Nanobody substitutions against a Martelella Rv2525c-like protein

The target was the Rv2525c-like glycoside hydrolase-like domain-containing protein from Martelella, possibly a single domain of it.

Target sequence: MYRIIDTPWDTTAYIPQLKSGGVETVIRYYNLEDSSSLPQKQFQPAEASALAAAGLTMAVVFEQTGGADGKIGDLDPANGSRDAAQALKLAAAIGQPHGSAIYFSVDYDYYESADLQTVESYFAAVSKALKGAYRLGVYGSGTVASAVVGAGHAELIWLAGSTGWSGTEQMLATDNWALFQSEMDITEPLAHDGNTASSAFPNFGQFTLGSGPVS

Starting nanobody (VHH), numbered sequentially along the chain: QVQLAESGGGLVQAGGSLRLSCAASGRTSSLIFMGWFRQAPGKERDFVAGISMSDGSTYYADSVKGRFTITRDNYKNTLYLQMDSLKPEDTAVYYCKGLELDSETDIVDHVWGQGTLVTVSS

The two are predicted to dock like this:
């Protein structure tokens, strides 16, 4: 089992199996709202507390619409401000410490100049709304990540497991990425993806919760 | 850990050919990718060519496609770069790079050779 996993499902019931399998970090989602097909996607305070109590670290990615349901209009700059405001609300609710990261997902292979400009403008709006409270990461292709980081909007790169996406194999060969989805669609103990981390980024924005009172 | 040692650099006339070698030693079974980068004076280090250890897929920068060929001898754990139709703009220090997966930590280490100088005279 990978030491770093991402999943759209609540992990609380699986923590013993995750720990025995050698998991160290669980990546969970922020979003506007869950869908009927993914009713447990949004990371919740009780789950975050359970992960922290078990000695696991966490990381987070914002994604409302991904995969086949995603479209370029989802990355309109006005949505960047909206998505960042929601991410800040959810981060406060779970007690996510300032200085850790929030990744934002671009779950499609954008490579045309107009599309990349839209993606850059979305991340500019996200960056402005975050006001430096959290490190900003981008999940996506190598081409998208290069554009967003090259424009100065994000500092952490999480490469999508779709290595055929533009610029991704080239980015994987560099020292510039923090995380890579090495294996997708693993079913046990729950549906998840496996990730590897770059030694160039021993801190990829993961966190735990403080040792204060826990409700 | 993996160590990488390049050889085969030198002076060659434009239109000529040169073959670079990169010998990998140590825990070579942990390599998931090997490739070549180059750095011309005053420039950043640029990707040239690479090969995935899992399926042997090869990748090339547009500037070298059709002129350079990357190959690997699995028996010798040696990576080769055959450089044909060389141009003065190919003048650079060429670096071998490996990506090493530590399967116990799921960390990818970035390993570099010391570099070998290629000079293409006009």
């Amino acid at each position: 089992m990978y030491r770093i996993i991402d999943t759209p499902w609540d992990t609380t019931a699986y923590i013993p199996q995750l720990k025995s399998g050698g998991v160290e970090t669980v990546i969970r989602y922020y979003n506007l709202e869950d869908s009927s097909s993914l009713p447990q996607k949004q990371f919740q305070p009780a789950e975050a507390s359970a992960l922290a109590a078990a000695g696991l670290t966490m990381a987070v990615v914002f994604e409302q619409t991904g995969g086949a349901d995603g479209k370029i209009g989802d990355l309109d700059p006005a949505n960047g401000s909206r998505d960042a405001a929601q991410a800040l609300k959810l981060a406060a609710a779970i007690g996510q410490p300032h200085g850790s990261a929030i990744y934002f997902s671009v779950d499609y292979d954008y490579y045309e100049s107009a599309d990349l400009q839209t993606v850059e403008s979305y991340f500019a709006a996200v960056s402005k709304a975050l006001k430096g409270a959290y490190r900003l990461g981008v999940y996506g292709s190598g081409t998208v990540a290069s554009a967003v980081v090259g424009a100065g909007h994000a500092e952490l790169i999480w490469l999508a497991g779709s290595t055929g996406w533009s610029g991704t194999e080239q980015m994987l060969a560099t020292d510039n990425w923090a995380l890579f989805q090495s294996e997708m669609d693993i079913t046990e103990p729950l549906a998840h993806d496996g990730n590897t981390a770059s030694s160039a980024f021993p801190n990829f924005g993961q966190f735990t919760l403080g040792s204060g009172p826990v409700s | 850990q993996v160590q990488l040692a390049e050889s085969g650099g030198g002076l060659v006339q434009a239109g000529g050919s040169l073959r670079l070698s990169c010998a990998a030693s140590g825990r070579t079974s942990s390599l998931i990718f090997m490739g070549w980068f180059r750095q011309a004076p005053g420039k950043e280090r640029d990707f040239v060519a690479g090969i995935s250890m899992s399926d042997g897929s090869t990748y090339y920068a547009d500037s070298v496609k059709g002129r350079f060929t990357i190959t690997r001898d699995n028996y010798k754990n040696t990576l080769y770069l055959q450089m044909d139709s060389l141009k003065p703009e190919d003048t650079a220090v060429y670096y071998c790079k490996g990506l090493e997966l530590d399967s116990e930590t799921d960390i990818v280490d970035h390993v570099w050779g010391q570099g070998t100088l290629v000079t293409v005279s006009s």

All structures and binding effects described here were predicted by computation, and none was measured.

Trial 1 put arginine in place of Ser52, a CDR2 residue with no steady target contact. Predicted affinity was higher, and this became the working design. Arg52 formed a salt bridge with Glu169 on a target helix, probably because its long, positively charged side chain could reach an acid that serine could not.

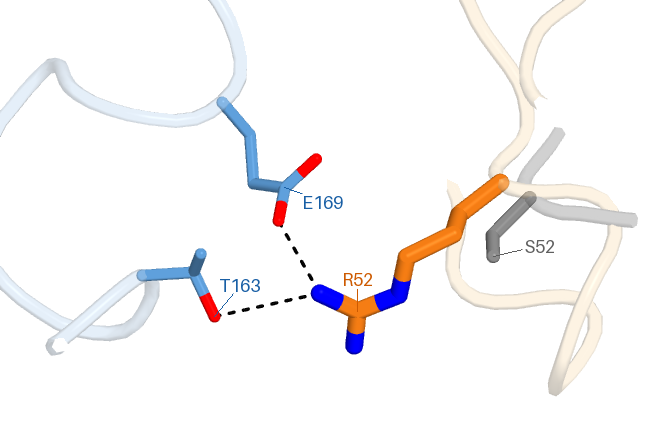
Arginine in place of Ser52 near Thr163 and Glu169, with the old side chain gray, the new one orange and target residues blue. The close-ups each come from a single predicted structure, whose polar contacts are dashed; some don't hold up in repeat predictions, and the text doesn't count them.

Trial 2 tested proline in place of Phe33, which lay in CDR1 against the target's Ala173. The variant ranked far lower and was dropped. It had no reliable docked position, so contacts could not explain the result. Proline removes the aromatic ring and restricts the backbone, which this particular design may have been unable to accommodate.

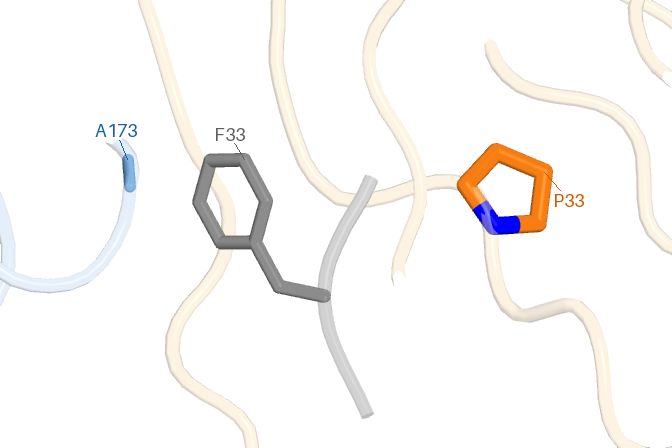
Proline in place of Phe33 near the target's Ala173, with the variant laid onto the earlier design's pose.

In trial 3, glycine took the place of Ile107, a CDR3 residue resting on the target's Ser199. Predicted binding was greatly reduced, with no dependable complex, and isoleucine stayed. The binder's flanking residues, Asp106 and Val108, made backbone hydrogen bonds to the target, and a flexible glycine between them may have loosened that stretch.

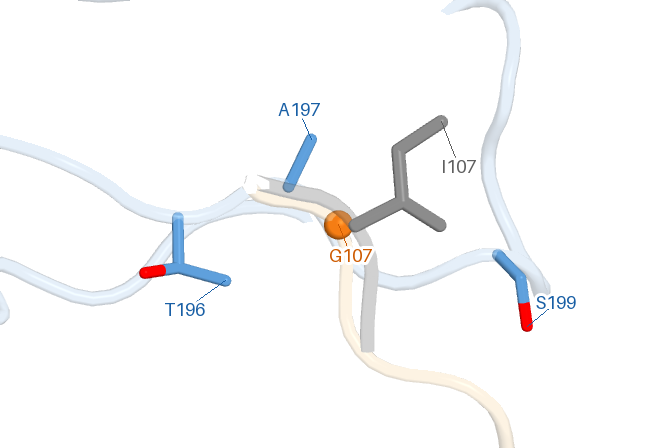
Glycine in place of Ile107, with the target's Thr196, Ala197 and Ser199.

Trial 4 placed lysine at CDR3 position 106. Asp106 had touched the target's Tyr2 and Thr196, hydrogen-bonded to the backbone of Arg3, and paired backbone to backbone with Ala197. The modelled interface deteriorated sharply, leaving no trustworthy pose, and the substitution was discarded. A positive charge was probably a poor match beside the target's Arg3.

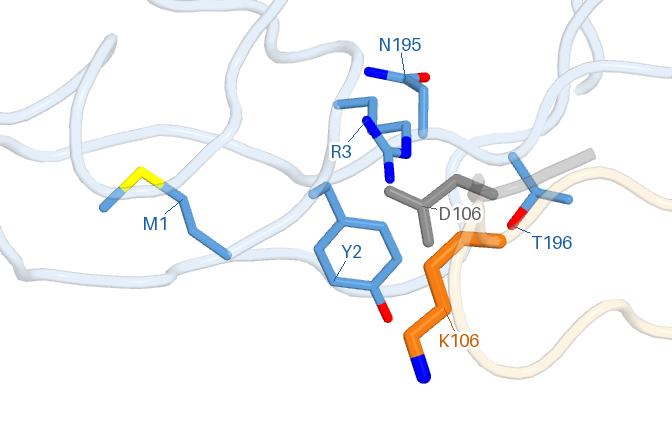
Lysine in place of Asp106, with the target's Met1, Tyr2, Arg3, Asn195 and Thr196.

Trial 5 combined tyrosine in place of Arg52, asparagine in place of Tyr59 and valine in place of Asp106. The first two original residues, both in CDR2, engaged the target's Glu169, while Asp106 held the site around Arg3. The combination ranked far lower and was not kept. No convincing complex emerged. Removing charged partners from both sites was a plausible cause, though no single substitution could be blamed.

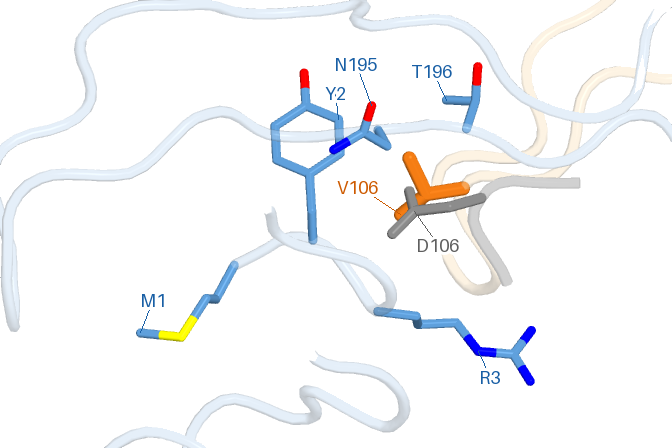
Valine in place of Asp106, with the target's Met1, Tyr2, Arg3, Asn195 and Thr196.

Trial 6 tried methionine in place of Ile107, the residue against the target's Ser199. Predicted affinity was much lower, the binder's placement was uncertain, and isoleucine was retained. Methionine is hydrophobic and similar in size, so together with the glycine result this suggested a need for isoleucine's branching near the backbone, which favors an extended chain.

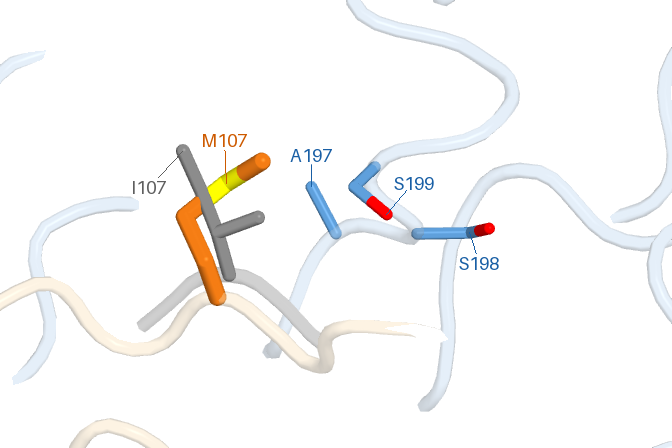
Methionine in place of Ile107, with the target's Ala197, Ser198 and Ser199.

Trial 7 introduced leucine in place of Val108. This CDR3 valine sat against the target's Trp177 and made backbone hydrogen bonds with Ala197 and Ser199. Predicted binding was severely reduced, and valine stayed. Without a reliable pose the reason was uncertain, but the longer leucine may have crowded Trp177 and displaced the paired backbone.

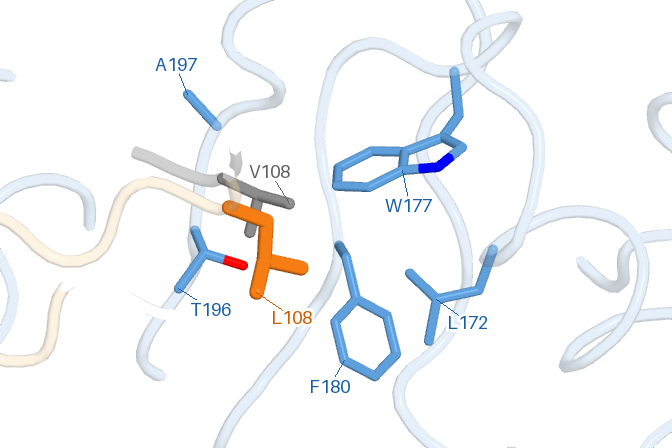
Leucine in place of Val108, with the target's Leu172, Trp177, Phe180, Thr196 and Ala197.

For trial 8, tyrosine went in place of Asp109, a CDR3 residue hydrogen-bonded to the target's Ser199. The modelled interface improved, and the tyrosine joined Arg52 in the working design. Tyr109 lay against Ser199 without the hydrogen bond. A broad ring apparently suited this target loop better than a small acid, which is costly to strip of water.

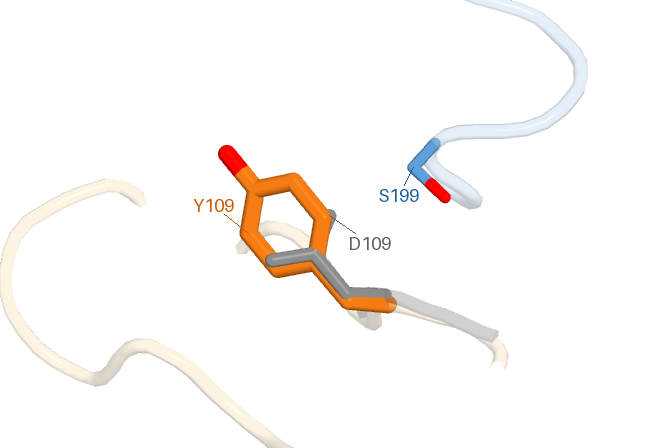
Tyrosine in place of Asp109 beside the target's Ser199.

Trial 9 brought together proline in place of Phe33, leucine in place of Met53 and tryptophan in place of Tyr59. Phe33 had touched the target's Ala173, Tyr59 had touched Glu169 and Gln170, and Met53 in CDR2 had no lasting contact. The variant ranked far lower, and all three substitutions were set aside. It gave no credible complex from which to separate their effects.

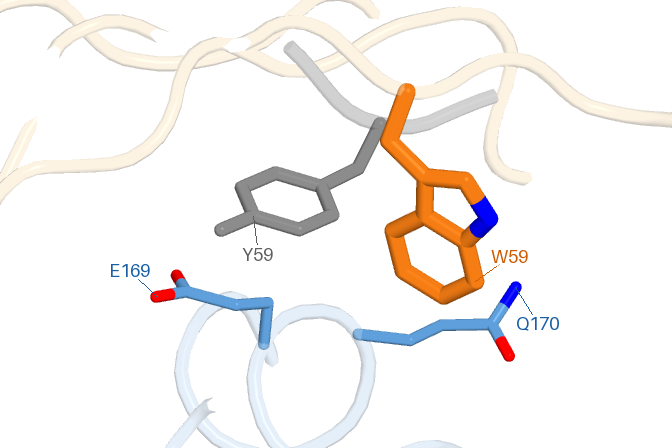
Tryptophan in place of Tyr59, with the target's Glu169 and Gln170.

Trial 10 tested proline in place of Phe33 alone, now in the design carrying Tyr109. The phenylalanine still rested on the target's Ala173. Predicted affinity was again much lower, with no settled pose, and the working design was unchanged. The distant tyrosine evidently did not help this design accommodate the proline.

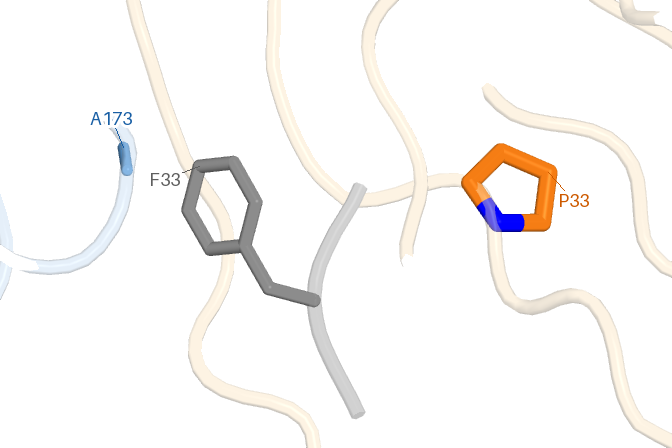
Proline in place of Phe33 near the target's Ala173, with the variant superimposed on the earlier design's pose.

Trial 11 made three CDR3 substitutions: serine in place of Leu99, serine in place of Thr105 and glutamate in place of Asp106. Leu99 had contacted the target's Leu172, Thr105 had grazed Arg3, and Asp106 had engaged Tyr2, Arg3, Thr196 and Ala197. Predicted binding was improved, and all three were carried forward.

Ser99 only brushed the target's Ala173, and Ser105 brushed Arg3. Glu106 kept the Tyr2 and Ala197 contacts and formed a salt bridge with Arg3, but lost Thr196 and the bond to Arg3's backbone. In the binder's framework, Phe37 reached the target's Thr174 and Trp112 hydrogen-bonded to Asp175, which lost its salt bridge with Lys97 and hydrogen bond with His110. This trial alone could not assign the gain.

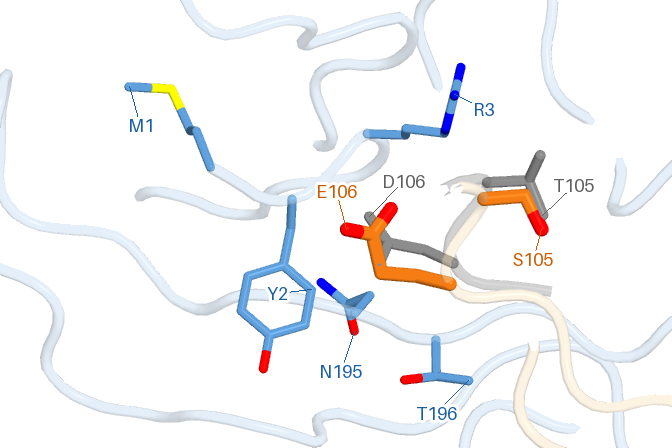
Glutamate in place of Asp106 and serine in place of Thr105, with the target's Met1, Tyr2, Arg3, Asn195 and Thr196.

Trial 12 put aspartate in place of Glu106, which had been salt-bridged to the target's Arg3 and in contact with Tyr2 and Ala197. The variant ranked higher and became the working design. Asp106 gave up the salt bridge but recovered the Thr196 contact and the hydrogen bond to Arg3's backbone. The shorter acid seemed to fit better, implying that the previous gain came from one or both serines.

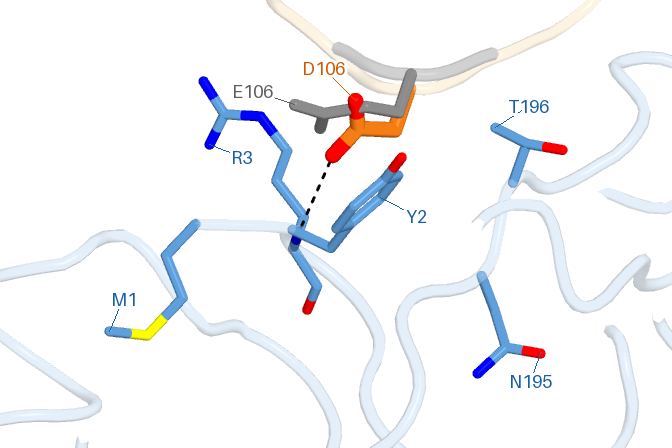
Aspartate in place of Glu106, with the target's Met1, Tyr2, Arg3, Asn195 and Thr196.

Trial 13 tried threonine in place of Ser105, which made only glancing contact with the target's Arg3. Predicted binding was essentially unchanged, so serine stayed. Thr105 leaned more fully on Arg3, while the binder's Asp106 lost its Thr196 contact and its bond to Arg3's backbone, effects that may have cancelled. This pointed to Ser99 as the useful substitution in trial 11, although its own slight contact did not explain why.

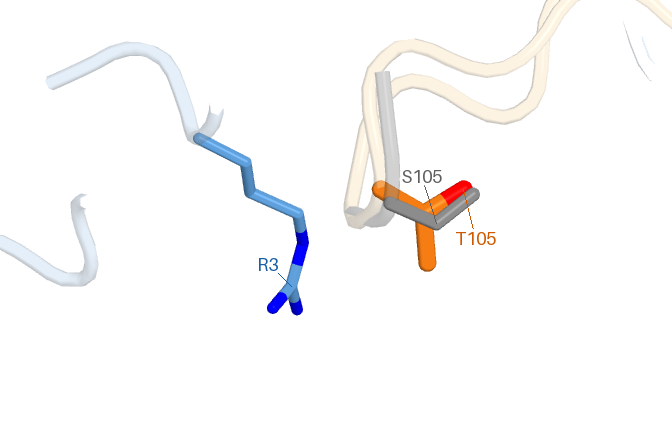
Threonine in place of Ser105 beside the target's Arg3.

Trial 14 combined proline in place of Phe33, serine in place of Asp55 and tryptophan in place of Tyr59. Phe33 had touched the target's Ala173 and Tyr59 its Glu169, while Asp55 in CDR2 had no steady contact. The modelled interface improved, and all three entered the working design.

Pro33 settled against the target's Glu169 and Leu172, Trp59 lay on Glu169, and Ser55 remained out of steady contact. The binder's Leu31 gained contacts with the target's Phe180, Ser182 and Thr196, while Phe37 lost Ala173 and Asp106 lost Thr196. Proline's effect therefore seemed to depend on its surroundings. Unlike trial 9, this design had Met53, Ser55, Ser99 and Ser105, and the smaller residue at 99 may have given CDR1 room to approach the target. No variant isolated that explanation.

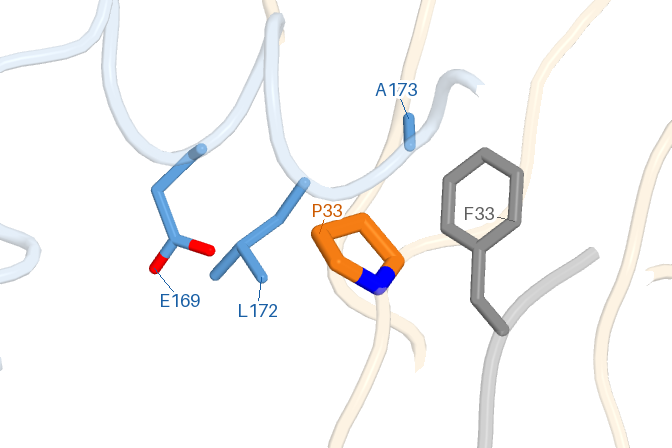
Proline in place of Phe33, with the target's Glu169, Leu172 and Ala173.

In trial 15, glycine took the place of Asp106, which touched the target's Tyr2 and hydrogen-bonded to the backbones of Arg3 and Ala197. Predicted affinity was far lower, and aspartate was kept. The binder shifted, and Gly106 merely skimmed Arg3, Thr196 and Ala197. Its Leu31 and Val108 lost the target's Thr196, and Pro33 lost Glu169. These distant losses suggested that the acid helped position the whole binder.

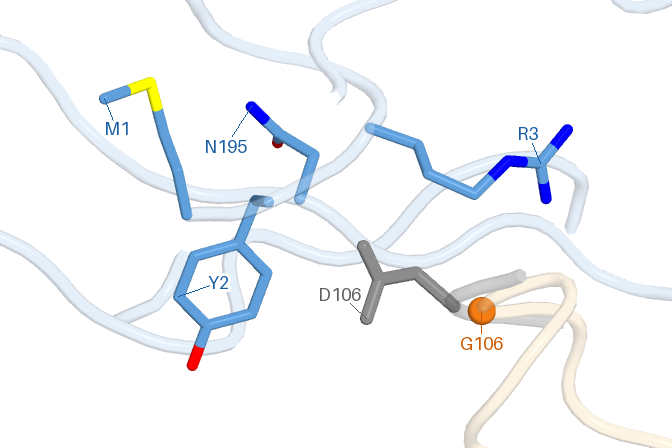
Glycine in place of Asp106, with the target's Met1, Tyr2, Arg3 and Asn195.

Trial 16 tested histidine in place of Arg52, which lay along the target's Glu169 and formed a salt bridge with it. The variant ranked far lower, had no reliable pose and was discarded. Histidine is shorter and mostly uncharged at neutral pH, so it probably could not sustain that interaction.

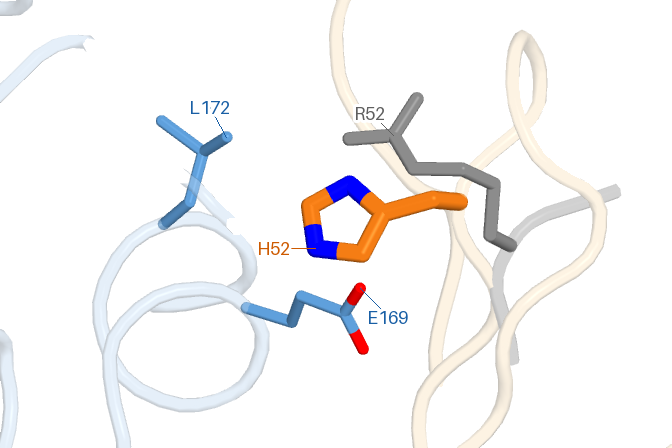
Histidine in place of Arg52, with the target's Glu169 and Leu172.

The best design overall came from trial 14. It carried Pro33, Arg52, Ser55, Trp59, Ser99, Ser105 and Tyr109, ranked far higher than the start, and had a confidently predicted interface.

Final sequence: QVQLAESGGGLVQAGGSLRLSCAASGRTSSLIPMGWFRQAPGKERDFVAGIRMSSGSTWYADSVKGRFTITRDNYKNTLYLQMDSLKPEDTAVYYCKGSELDSESDIVYHVWGQGTLVTVSS

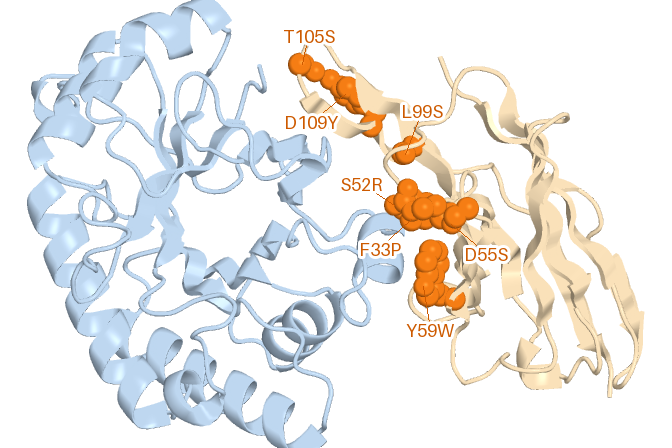
The whole final complex, with the target pale blue, the binder pale orange and side chains that differ from the start as orange spheres.

The predictions favored a binder whose CDR3 paired its backbone with the target's Ala197 and Ser199. That stretch did best with a short acid at 106 beside the target's Arg3, branched isoleucine at 107, compact valine at 108 against Trp177, and tyrosine over aspartate at 109. Lysine or glycine at 106, glycine or methionine at 107, and leucine at 108 were the substitutions to avoid.

At the target's helix, the predictions favored a long, positive side chain at binder position 52 facing Glu169, where serine and histidine did worse. An aromatic residue at 59 lay alongside, and small serine was preferred to leucine at 99. In the final model, the binder's Leu31 and Ile32 covered the target's Phe180, Leu172 and Trp177, while Lys97, His110 and Trp112 hydrogen-bonded to Ala173, Ser198 and Asp175 respectively, though none of these binder positions was varied. Proline at 33 was favored only as part of the final combination and should not be assumed to transfer alone.